# Designing a helical minibinder for a winged helix-turn-helix regulator

The starting design is a 63-residue minibinder that lays two helices against a winged helix-turn-helix transcriptional regulator from an Acidobacteriota bacterium. All structures and binding changes described here come from a computational model, and none is measured.

Target sequence: MGVLRTEPKKKSVMSQEEYITLFSILRDAKEISKTKHTFYDLEDSENVITTKKKFQFIAQKESIDVIVRRVRGTNSLSFTFPKSSRKSYSRRTRISSEECKKRILTVLEGAQSPMRKNEIIRAAGISGSTWNTRIKELLDEGCVSREGQRRETRYTFVKWL

Starting design: SNDIMQILMRMIYLQARYARRRRELEAAGDEEGLRRARENFRWRMRVSSKALRKEIAKYLANQ

On the binder's first helix, Asp3 forms a salt bridge with target Lys159, and Gln6 rests against the same lysine. Binder Ile7 touches target Val158, while Arg10 pairs with target Glu109 and lies against Phe157.

On the second helix, Asn40 and Arg44 hydrogen-bond to the backbone of the target's Glu109–Gln112 stretch. Binder Trp43 covers target Gln112, Ser113, Pro114 and Thr156, and binder Val47 and Ala51 meet target Thr156 and Val158, respectively.

Each round swaps one or two binder residues in the reference, which is the best design so far.

## The polar contacts around Glu109 and Lys159

Round 1 combines Arg17→Glu with Asn40→His and gives a large predicted loss. The model cannot place the variant reliably. Arg17 only grazes target Glu109, but a glutamate there would bring like charges together, and histidine may not reproduce Asn40's bonds to the backbone of target Ala111 and Gln112. Either swap could be responsible.

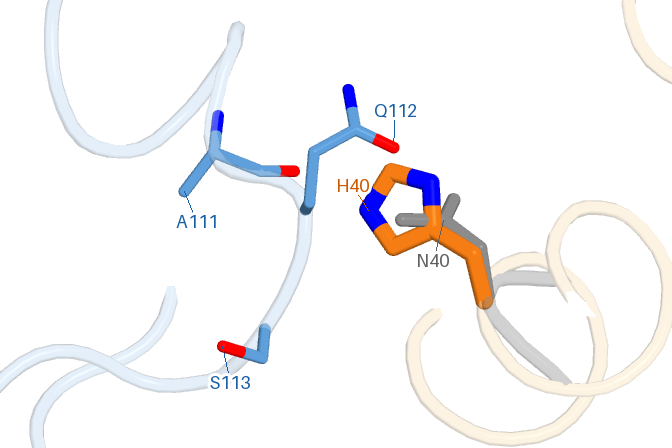
Asn40→His, laid onto the reference pose near target Ala111, Gln112 and Ser113, with the old side chain gray, the new one orange and target residues blue. Dashes in these pictures mark polar contacts in a single prediction; the text goes by what most predictions agree on, which may be fewer bonds.

In round 2, Asp3→Asn with Leu25→Ala comes out ahead in the prediction and becomes the reference. Asn3 still lies against target Lys159, with a hydrogen bond replacing the salt bridge. Position 25 has no lasting target contact in either form, and binder Asn40 loses its bond to Gln112. These contacts do not explain the gain, though they suggest that Lys159 can do without a charged partner.

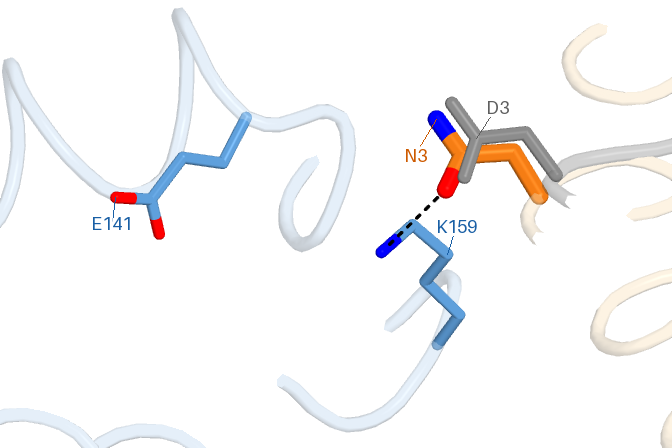
Asp3→Asn beside target Glu141 and Lys159.

Round 3 makes Arg10→Tyr, a predicted gain that is carried forward. Tyrosine keeps arginine's packing against target Glu109 and Phe157 and trades the salt bridge to Glu109 for a hydrogen bond. Binder Arg36 now engages target Gln112, and Asn40 registers a bond to the Ala111 backbone. Tyrosine plausibly suits this mixed site by offering a ring to the phenylalanine and a hydroxyl to the carboxylate.

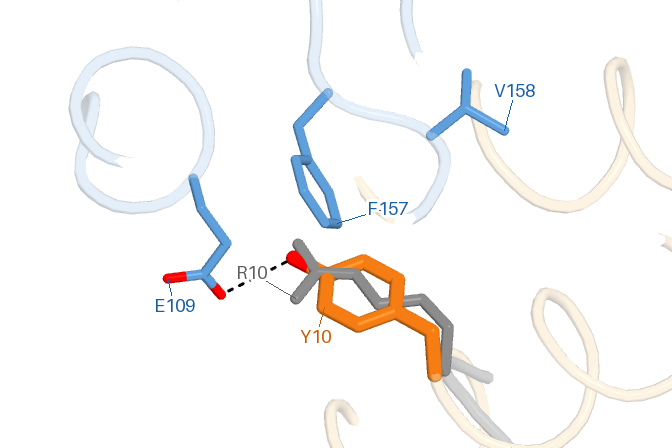
Arg10→Tyr with target Glu109, Phe157 and Val158.

With Tyr10→Phe, round 4 yields a poorer predicted binder. The ring still meets target Phe157 but no longer touches Glu109. Binder Arg17 also loses the salt bridge it makes with Glu109 in the reference, and Arg36 lets go of target Gln112. Since only a hydroxyl has been removed, that group seems to help hold the neighboring contacts together.

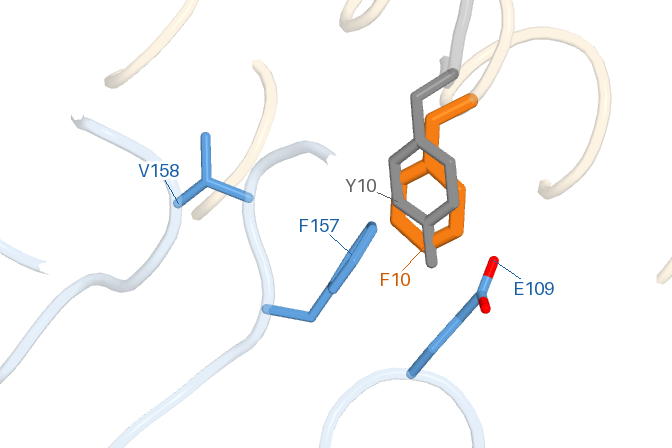
Tyr10→Phe with target Glu109, Phe157 and Val158.

## The margins of the interface

Round 5 pairs Tyr13→Arg with Ser48→Arg, and the variant is far less likely to bind, by the model. No dependable complex emerges. Tyr13 only brushes target Glu109 and Ser48 has no regular partner, so lost contacts explain little. Two long, positive side chains might crowd the interface or repel nearby binder arginines.

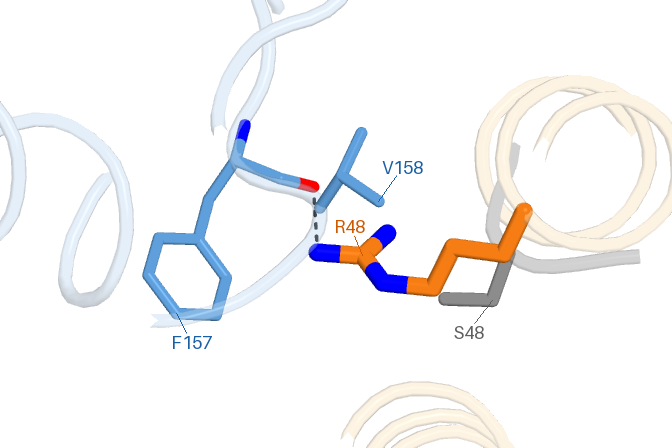
Ser48→Arg near target Phe157 and Val158.

Asn62→Gln, in round 6, leaves predicted binding about the same and is not kept. Neither amide maintains contact with the target from this end of the second helix, so the extra methylene has little to influence.

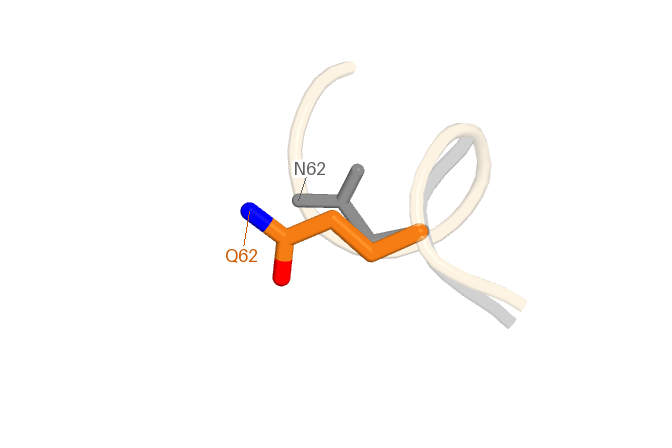
Asn62→Gln, with no target residue close enough to draw.

Round 7's Glu26→Arg is predicted to be tolerated, with no real gain, and the reference stands. Neither residue engages the target. Binder Arg36 loses its backbone hydrogen bond to target Gln112 at no evident cost, so that bond alone is probably not decisive.

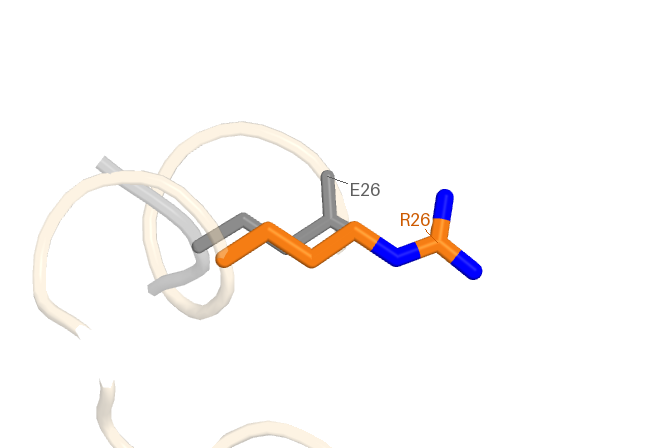
Glu26→Arg, with no target residue within drawing range.

## The arginines facing Glu109 and Gln112

Round 8 joins Arg17→Asn to Arg36→Leu and comes out behind in the prediction. Arg17's salt bridge to target Glu109 and Arg36's contacts with target Gln112 disappear, and neither replacement finds a partner. Binder Tyr10 also parts from Glu109. A new salt bridge between binder Arg46 and target Glu147 evidently does not compensate.

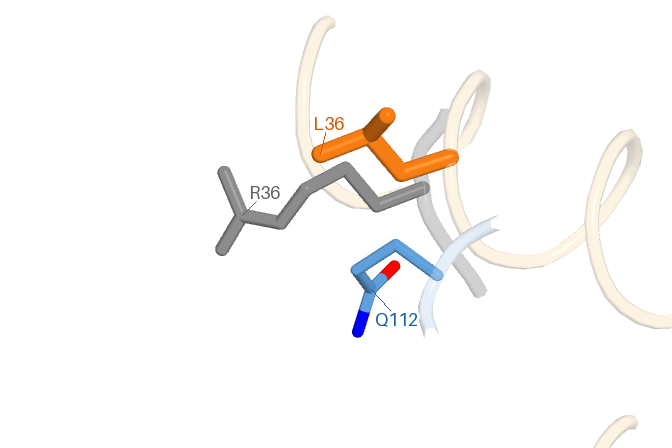
Arg36→Leu beside target Gln112.

Round 9 makes Arg17→Asn alone, which is also predicted to be damaging. Both Arg17's bridge and Tyr10's contacts with target Glu109 vanish again, Arg36 stops packing against Gln112, and the Arg46 bridge reappears. The swap at position 17 is therefore enough to cause a loss. Short, neutral asparagine probably cannot reach the glutamate, which arginine and tyrosine appear to hold jointly.

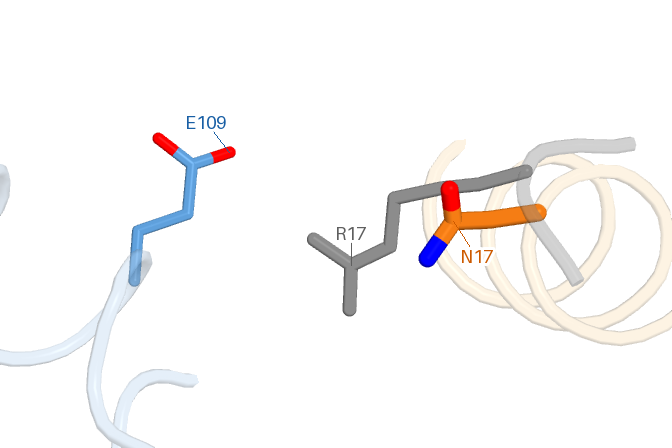
Arg17→Asn beside target Glu109.

## The second helix and its neighbors

Round 10 combines Tyr13→Val with Trp43→Tyr, giving a better predicted binder and a new reference. Val13 gives up a marginal contact with target Glu109. Tyr43 covers the same patch as tryptophan (target Gln112, Ser113, Pro114 and Thr156), but hydrogen-bonds to the backbone of Ala111 instead of Gln112. Binder Arg46 also pairs with target Glu147. The smaller ring may seat its hydrogen-bond donor more comfortably, although neither swap can be credited separately.

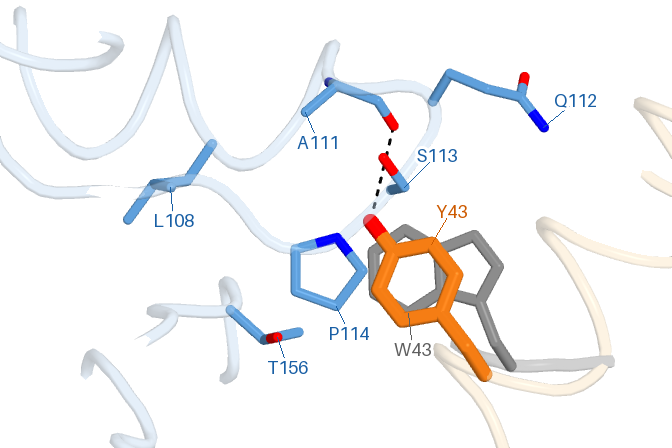
Trp43→Tyr among target Leu108, Ala111, Gln112, Ser113, Pro114 and Thr156.

In round 11, Tyr43→Phe with Val47→Arg falls far behind in the prediction. The variant has no convincing bound position. Phenylalanine lacks the hydroxyl that can bond to target Ala111, while arginine puts a long, charged chain where valine sits against target Thr156. A missing bond, crowding or both could account for this.

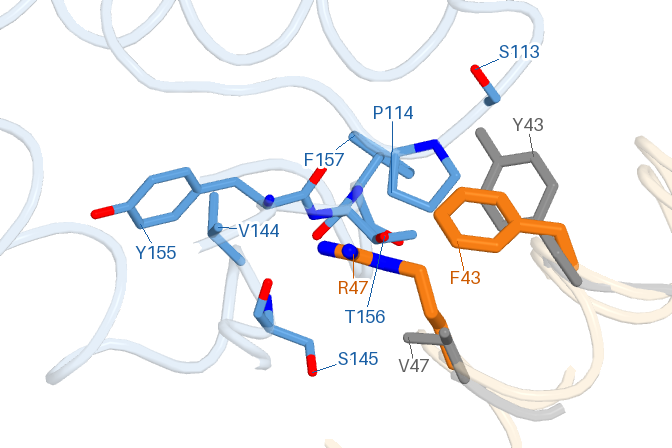
Tyr43→Phe and Val47→Arg, laid onto the reference pose near target Ser113, Pro114, Thr156 and Phe157.

Round 12 brings Gln6→Glu and Arg44→Val together, for a large predicted loss. The model finds no trustworthy arrangement. In the reference, Arg44 lies against target Glu109 and bonds to the backbone of Leu108, Glu109 and Ala111, a network that valine's side chain cannot make. That is a plausible cause, but the new charge at position 6, which borders target Lys159, may also matter.

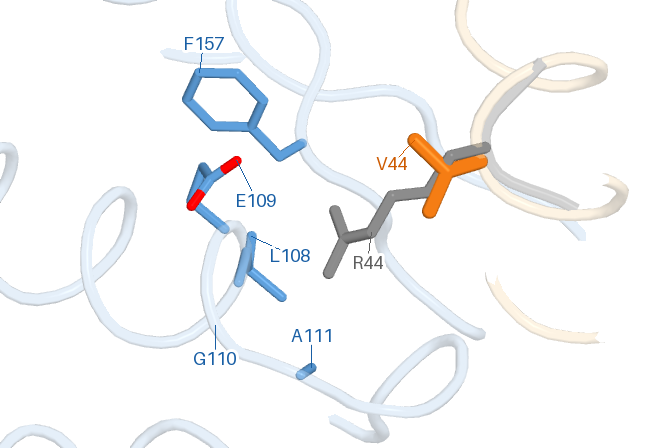
Arg44→Val, laid onto the reference pose beside target Leu108, Glu109, Gly110 and Ala111.

## Side chains along the Thr156–Lys159 stretch

Tyr10→Trp, in round 13, makes a much poorer predicted binder. It cannot be positioned with confidence. Tyrosine bridges target Glu109 and Phe157, whereas the indole is broader and carries its hydrogen-bond donor in a different place. Together with the phenylalanine result, this suggests that the site depends on tyrosine's shape and hydroxyl as well as its aromatic ring.

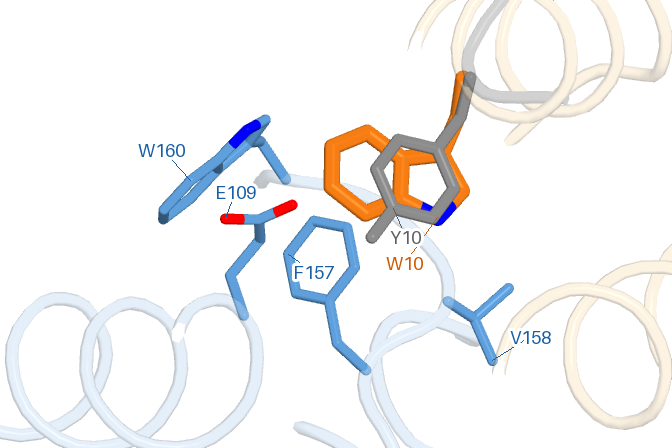
Tyr10→Trp, laid onto the reference pose near target Glu109, Phe157, Val158 and Trp160.

Round 14's Val47→Ala is predicted to be advantageous and joins the reference. Both residues touch target Thr156, so the contacts offer no explanation. Alanine favors helices more than valine does, and its small size may let the helix settle closer. A preference for small residues would also fit the loss with the Arg47 variant.

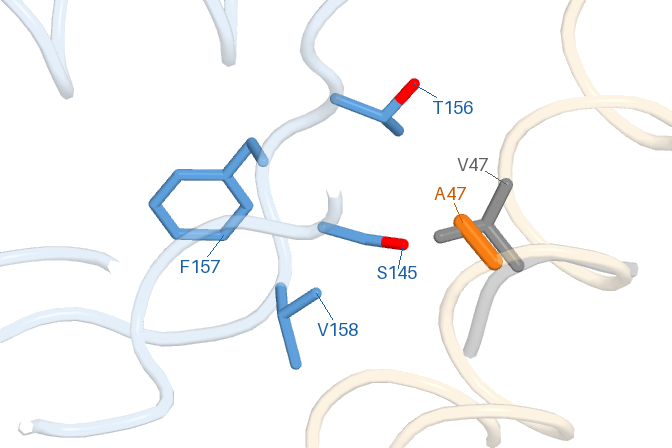
Val47→Ala beside target Ser145, Thr156, Phe157 and Val158.

## Polar side chains at the Glu109 and Lys159 sites

Round 15 couples Arg17→Ile with Arg44→Met and is much less likely to bind, by the model. No reliable complex forms. The swaps remove both the salt bridge to target Glu109 and the side chain that bonds to the surrounding backbone. Methionine is long and flexible like arginine, but neither new side chain donates hydrogen bonds, which probably leaves these target oxygens without partners.

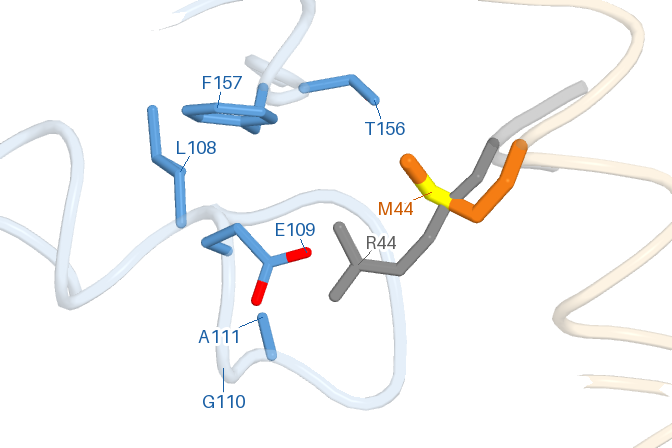
Arg44→Met, laid onto the reference pose near target Leu108, Glu109, Ala111 and Phe157.

In round 16, Gln6→Trp produces a large predicted loss. Gln6 lies against target Lys159, whereas tryptophan makes no sustained target contact. The size of the loss is hard to explain from that single contact, but the rigid ring may fit poorly where a slender, polar chain lies easily.

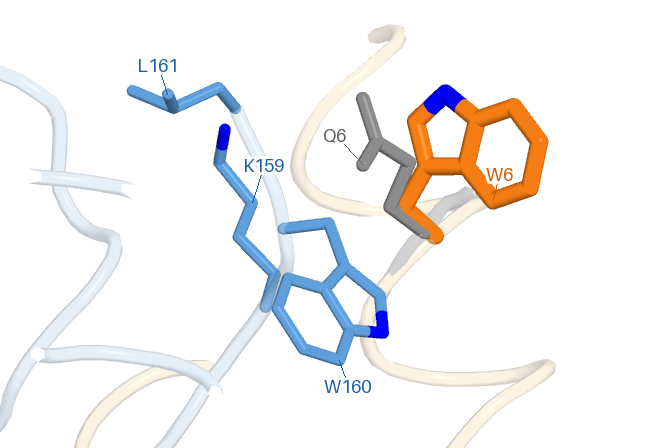
Gln6→Trp near target Lys159, Trp160 and Leu161.

## What this target wants from a binder

The best design is the one from round 14. It carries Asp3→Asn, Arg10→Tyr, Tyr13→Val, Leu25→Ala, Trp43→Tyr and Val47→Ala, has a confidently modelled interface, and is a far better predicted binder than the start.

Final design: SNNIMQILMYMIVLQARYARRRREAEAAGDEEGLRRARENFRYRMRASSKALRKEIAKYLANQ

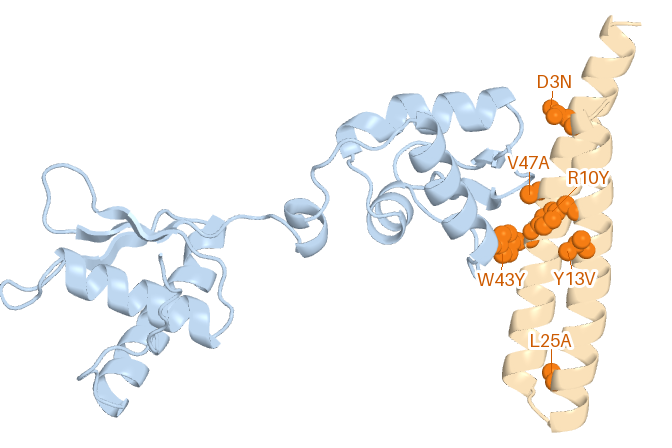
The whole final complex, with the target pale blue, the binder pale orange and side chains that differ from the start as orange spheres.

The predictions favor a binder that surrounds target Glu109 and the neighboring backbone with hydrogen-bond donors. The clearest evidence supports binder Tyr10, which spans Glu109 and Phe157, and Arg17, which supplies reach and positive charge. Arg44, Asn40 and Tyr43 bond to the target backbone between Leu108 and Gln112, with Tyr43 also covering the Pro114 patch and Arg36 touching Gln112. These four positions were changed only in pairs with other swaps, so their individual importance is less certain.

Along the target's Thr156–Lys159 stretch, the favored design uses modest side chains: binder Ala47 against Thr156, the untested Ile7 and Ala51 against Val158, and polar Asn3 and Gln6 beside Lys159.

The predictions argue against tryptophan at binder positions 6 and 10, removing Tyr10's hydroxyl, and replacing Arg17 with a short, neutral residue. With less certainty, they also disfavor hydrophobic residues at 44 and added arginines at 13, 47 or 48. The swaps tried at positions 26 and 62, away from the target, make little predicted difference.